The starting design is a nanobody modelled against the SH2 domain of human Src-like-adapter, with all three CDRs gathered on a patch of target loops, strands and helix.

Target: WLFEGLGRDKAEELLQLPDTKVGSFMIRESETKKGFYSLSVRHRQVKHYRIFRLPNNWYYISPRLTFQCLEDLVNHYSEVADGLCCVLTTPC

Starting nanobody: QLQLVESGGGLVQAGGSMRLSCAASGSISDYQMGWHRQAPGKQRELVAAILLELTYYDDSVKGRFTISRDNTKNTVYLQMNSLKVEDTAVYYCARRSKYTAGFAYWGQGTQVTVSS

Predicted complex (target, then binder):
Amino acid sequence: WLFEGLGRDKAEELLQLPDTKVGSFMIRESETKKGFYSLSVRHRQVKHYRIFRLPNNWYYISPRLTFQCLEDLVNHYSEVADGLCCVLTTPC
Amino acid sequence: QLQLVESGGGLVQAGGSMRLSCAASGSISDYQMGWHRQAPGKQRELVAAILLELTYYDDSVKGRFTISRDNTKNTVYLQMNSLKVEDTAVYYCARRSKYTAGFAYWGQGTQVTVSS
């Protein structure tokens, strides 16, 4: 589910292919800032969430909930939407 | 085996202030710490959280409560100002798990009672 150098427009193209389903997702590493990530999720439309990174290498989308790594972030949001547009179902 | 011990709770009149402390038996500097509260018959709710310089506050307490920490003392604080009767609850200190997304280490709680 991790894509390096994939832009927002390409992510929307891939997540809108006819066979993609609700909750199809990817994590993209920023093209311009290495180590900076975004989550792109298909619901009715593709939604994009910035993933923030703390100096100690923890990650969060909302400051309410931080994760030790991206895998833990994905696992949590695959279990519960918790403020996202839907749960994560299928890596793209 | 991290242990968390809350203190500073008690009875206070509405409009008053109170400071809670949470002493940890080990280092907390690299983990998200949170204060939760549970009123009788209600679900436990996150009130405030802190990791490094990142803070979070529930909308019901924004502008009134301040979370802080002293990493040299392994202690987290909750300064509560302009207290309301609806702030009455048992307040729990908690730390995020290393291995799961939830809070995994909990104190026993300290009672805060706000009287009108």

Numbering is sequential along each chain and follows no antibody scheme. In the binder's CDR1, Y31 rests on target W58 and Q32 hydrogen-bonds to target P63 and T66. In CDR2, L51, L52, L54 and Y56 cover a surface that includes target L54, P55, W58, Y60 and P63. In CDR3, R96 reaches the backbone of target R64, while A101 lies against target F67 and H76.

All structures and effects here come from computation, and none has been measured. Each step makes its changes on the incumbent, the best design so far.

Binding-wise, the R96L variant is predicted to be severely impaired. The arginine hydrogen-bonds to the backbone of target R64 and leans on L65. Leucine's side chain cannot make such a bond, which may matter, but the variant has no reliable pose in which to check this. The starting design stays.

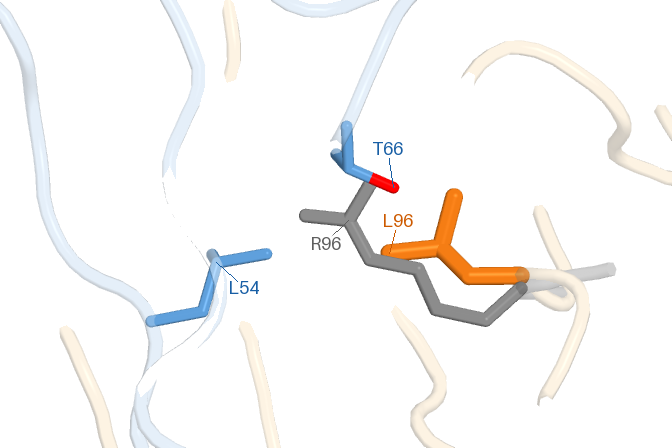
R96L near target L54 and T66, with the old binder overlaid on the new pose, the old side chain gray, the new one orange and target residues blue. Here and below, any dashes link polar atoms that lie close in one sampled model; the text counts only contacts that most of the models share.

The next step is S97G, and predicted binding improves slightly. Serine and glycine both only graze target W58, so the contacts do not explain the gain. Glycine's flexibility may help CDR3 settle. This variant becomes the incumbent.

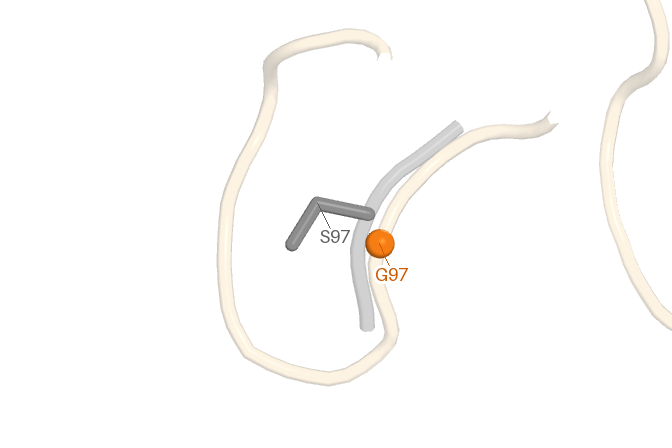
S97G, with no target residue close enough to draw.

The R96S and K98P form is expected to grip the target about as tightly as the incumbent. Serine gives up arginine's hold on target R64 and L65 and merely brushes W58, while the backbone of binder P98 gains a hydrogen bond to target Q68. The gain may offset the loss, so arginine appears replaceable in this setting. Neither change is kept.

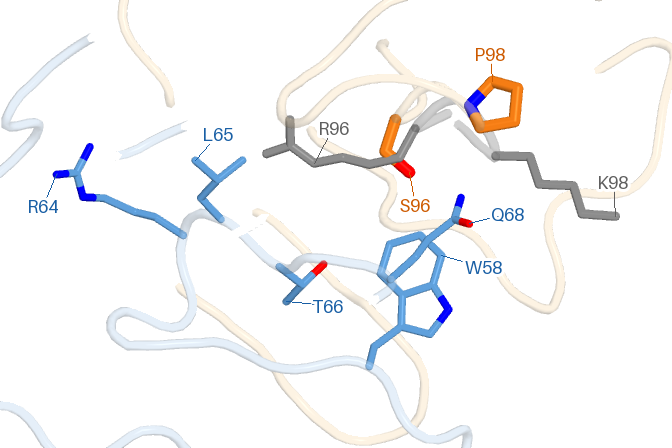
R96S and K98P with target W58, R64, L65, T66 and Q68.

For D30H with L51S, computed binding is steady. Binder position 30 loses its backbone hydrogen bond to target N56. Serine at 51 drops leucine's nonpolar contact with target L54 and W58 but hydrogen-bonds to T66, and the bonds from binder Q32 and R96 to that loop rearrange. These exchanges seem to cancel, and the incumbent stands.

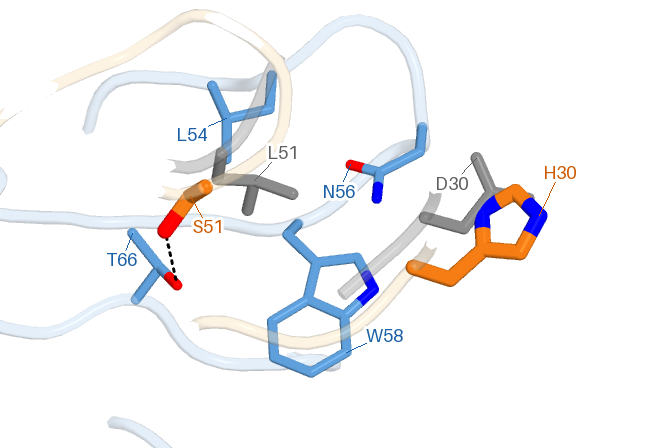
D30H and L51S with target L54, N56, W58 and T66.

With D30V and L51E, the design is predicted to rank far below the incumbent, and it has no dependable pose. Glutamate would put a charge where leucine meets target L54 and W58, plausibly a greater burden than a small, neutral serine. The valine's share cannot be separated, and both are dropped.

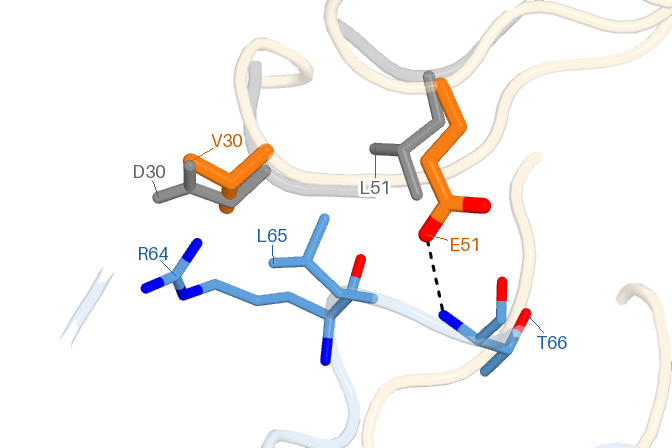
D30V and L51E with target R64, L65 and T66, the old binder overlaid on the new pose.

If R96L and G97Y are made, binding is expected to be much poorer. Arginine's bond to the target R64 backbone is again removed, and no convincing placement emerges. R96L was already very costly alone, so this says little about tyrosine. The incumbent is retained.

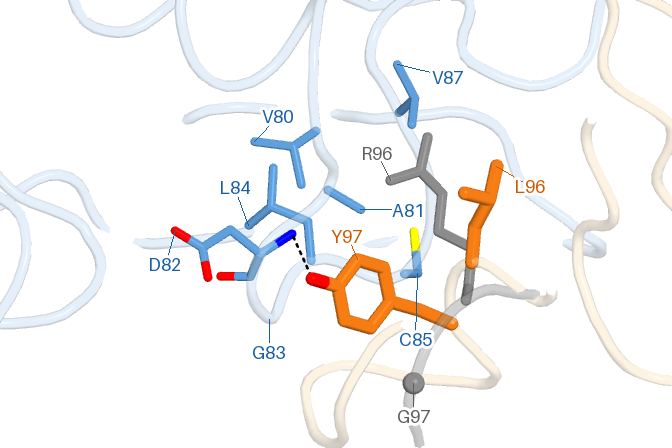
R96L and G97Y with target V80 to C85 and V87, the old binder overlaid on the new pose.

In modelled binding, the E53D and F103Y variant is improved. Neither position has a lasting target contact before or after, although binder R96 shifts its hydrogen bond from the backbone of target R64 to that of T66. The shorter acid or the added hydroxyl may act indirectly, through the shape of the binder's loops. Both changes are carried forward.

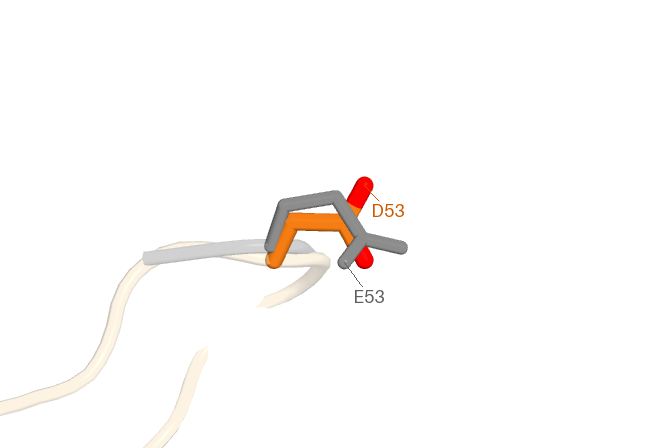
E53D, with no target residue near enough to show.

Next come L51F and R96A, and predicted binding deteriorates sharply. Phenylalanine may crowd the space that leucine fills among target L54, W58 and T66, and alanine cannot keep arginine's bond to the T66 backbone. With no trustworthy pose, either could be responsible, and neither is adopted.

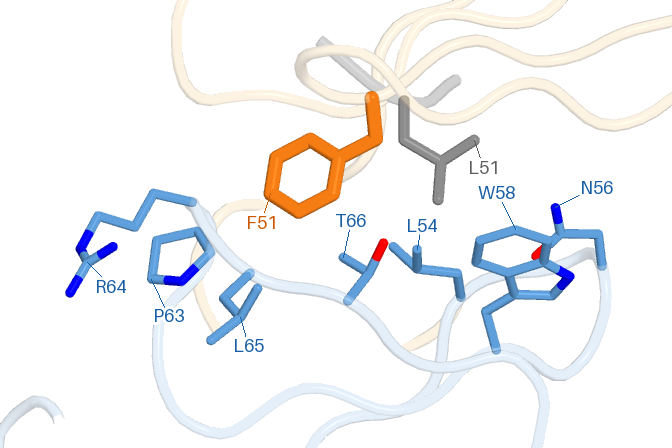
L51F with target L54, N56, W58 and P63 to T66.

The G97S form is modelled to hold the target about as tightly as the incumbent. Neither residue makes a consistent target contact here, and glycine's small earlier advantage is not evident in this background. Glycine stays in the incumbent.

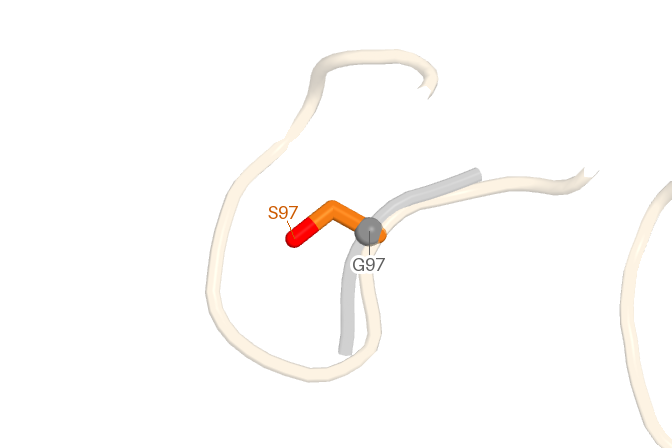
G97S, with no target residue within drawing range.

For L54Y with A101I, predicted binding is far lower and the pose is uncertain. Binder L54 fits against target L54, Y60 and P63, and binder A101 against target L65 and H76. Both replacements are bulkier, which suggests that at least one site has little spare room. The pair is discarded.

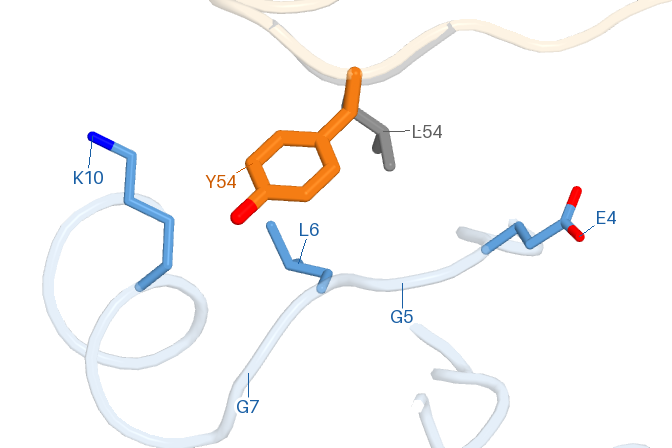
L54Y with target E4 to G7 and K10, the old binder overlaid on the new pose.

With D53E, the design is predicted to rank alongside the incumbent. Neither acid engages the target steadily. Since undoing E53D costs little, F103Y is the likelier source of their joint gain. Aspartate remains in place.

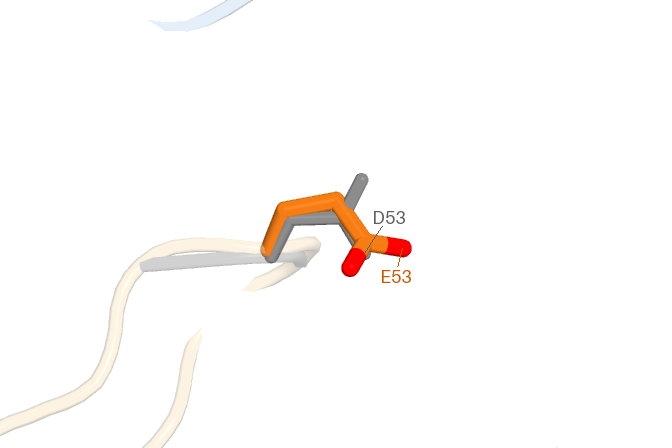
D53E, with no target residue close enough to appear.

If Q32E and R96L are made, binding is expected to be far poorer, with no settled pose. Binder Q32 hydrogen-bonds to the backbone of target P63, R64 and T66 and to the T66 side chain. Glutamate has a similar shape but cannot donate to backbone carbonyls. That could hurt, though R96L alone might account for the result. The incumbent holds.

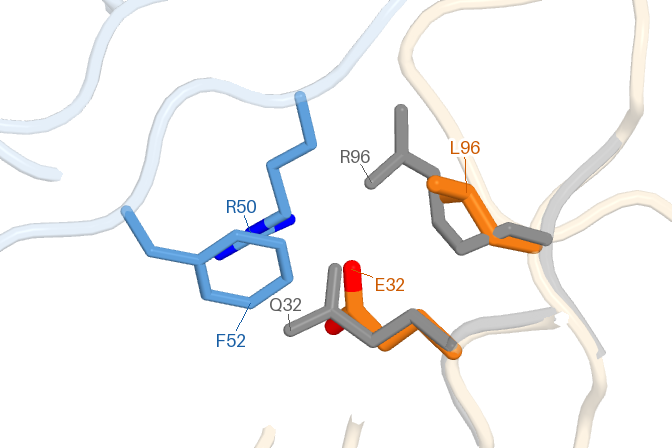
Q32E and R96L with target R50 and F52, the old binder overlaid on the new pose.

As a binder, the Q32V and R96F variant is predicted to be greatly impaired. Both side chains that bond to the target backbone around T66 become nonpolar, and the nanobody cannot be placed reliably. Leaving that loop without polar partners is a plausible cause. Neither change is retained.

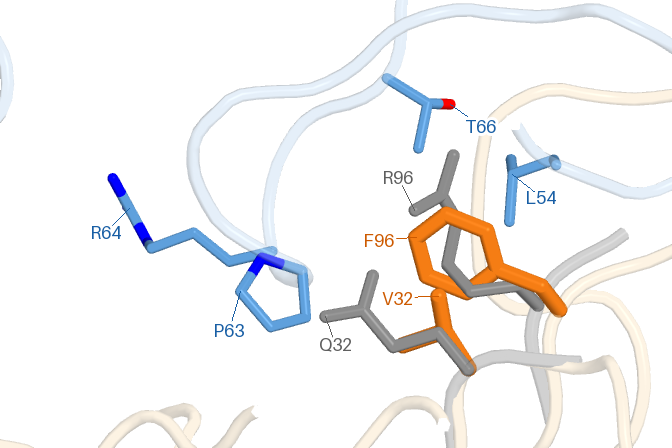
Q32V and R96F with target L54, P63, R64 and T66, the old binder overlaid on the new pose.

The following step pairs L54I with Y56E, and computed binding deteriorates steeply. Isoleucine branches closer to the backbone, altering the shape offered to target L54, Y60 and P63. Glutamate removes the ring that lies on target P63 and R64, and any attraction to that arginine appears insufficient to rescue the pair. No credible pose distinguishes the effects, and both are set aside.

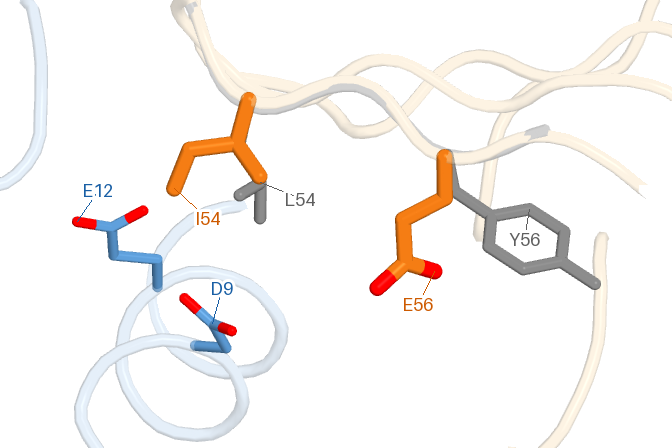
L54I and Y56E with target D9 and E12, the old binder overlaid on the new pose.

The G97S and T100G form is predicted to grip the target more tightly. Threonine at 100 has no regular target contact, whereas glycine makes a backbone hydrogen bond to target D72, and binder K98 now settles against target Q68. Serine at 97 only skims target W58. G97S alone was neutral, so T100G probably supplies the gain, perhaps by letting the backbone approach the helix. This variant becomes the incumbent.

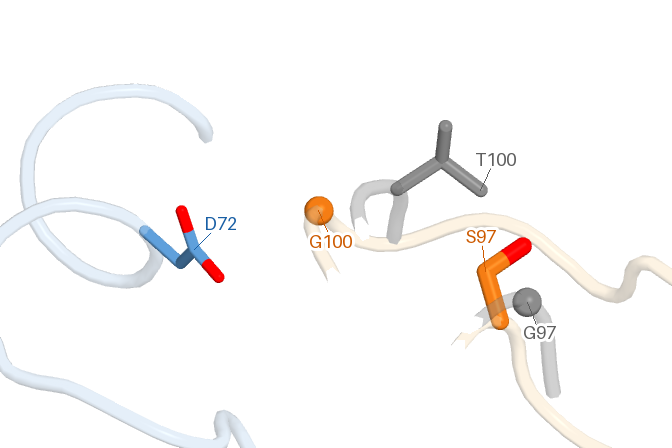
G97S and T100G with target D72.

For D53E with G100T, modelled binding is lower. Restoring threonine removes the bond to target D72 and the contact between binder K98 and target Q68. Position 53 still has no stable contact, and D53E alone was neutral, which again points to glycine at 100. The incumbent is kept.

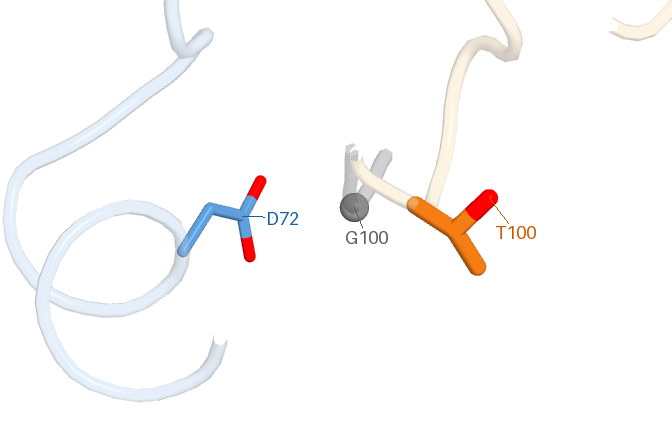
G100T with target D72.

The best design overall carries E53D, T100G and F103Y, with position 97 back at its original serine. It is predicted to bind far better than the start, though confidence in its modelled interface is only moderate.

Final nanobody: QLQLVESGGGLVQAGGSMRLSCAASGSISDYQMGWHRQAPGKQRELVAAILLDLTYYDDSVKGRFTISRDNTKNTVYLQMNSLKVEDTAVYYCARRSKYGAGYAYWGQGTQVTVSS

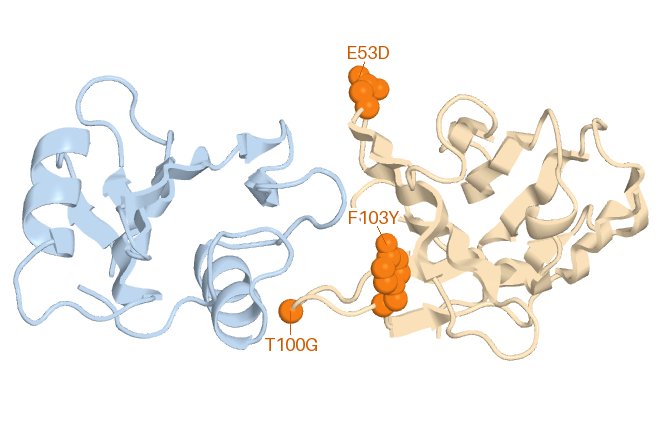
The final complex, with the target pale blue, the binder pale orange and the side chains that differ from the start as orange spheres.

The predictions favor a binder that offers hydrogen bonds to the target's P63 to T66 loop and nonpolar surface beside it. Binder Q32 and R96 supply the bonds. Binder Y31, L51, L52, L54 and Y56 lay rings and leucines over target L54, P55, W58, Y60 and P63, with framework L46 against target R64. In CDR3, the models favor glycine at 100 for a backbone bond to target D72, retain a small alanine at 101, and probably prefer tyrosine at 103. Either acid serves at 53, and serine or glycine at 97.

The clearest change to avoid is R96L. Every variant with a nonpolar residue at 96 fares badly in the predictions, although serine is tolerated there alongside K98P. Paired changes give less certain warnings against charge or bulk at binder position 51, replacing Q32, enlarging A101, and reshaping L54 or Y56.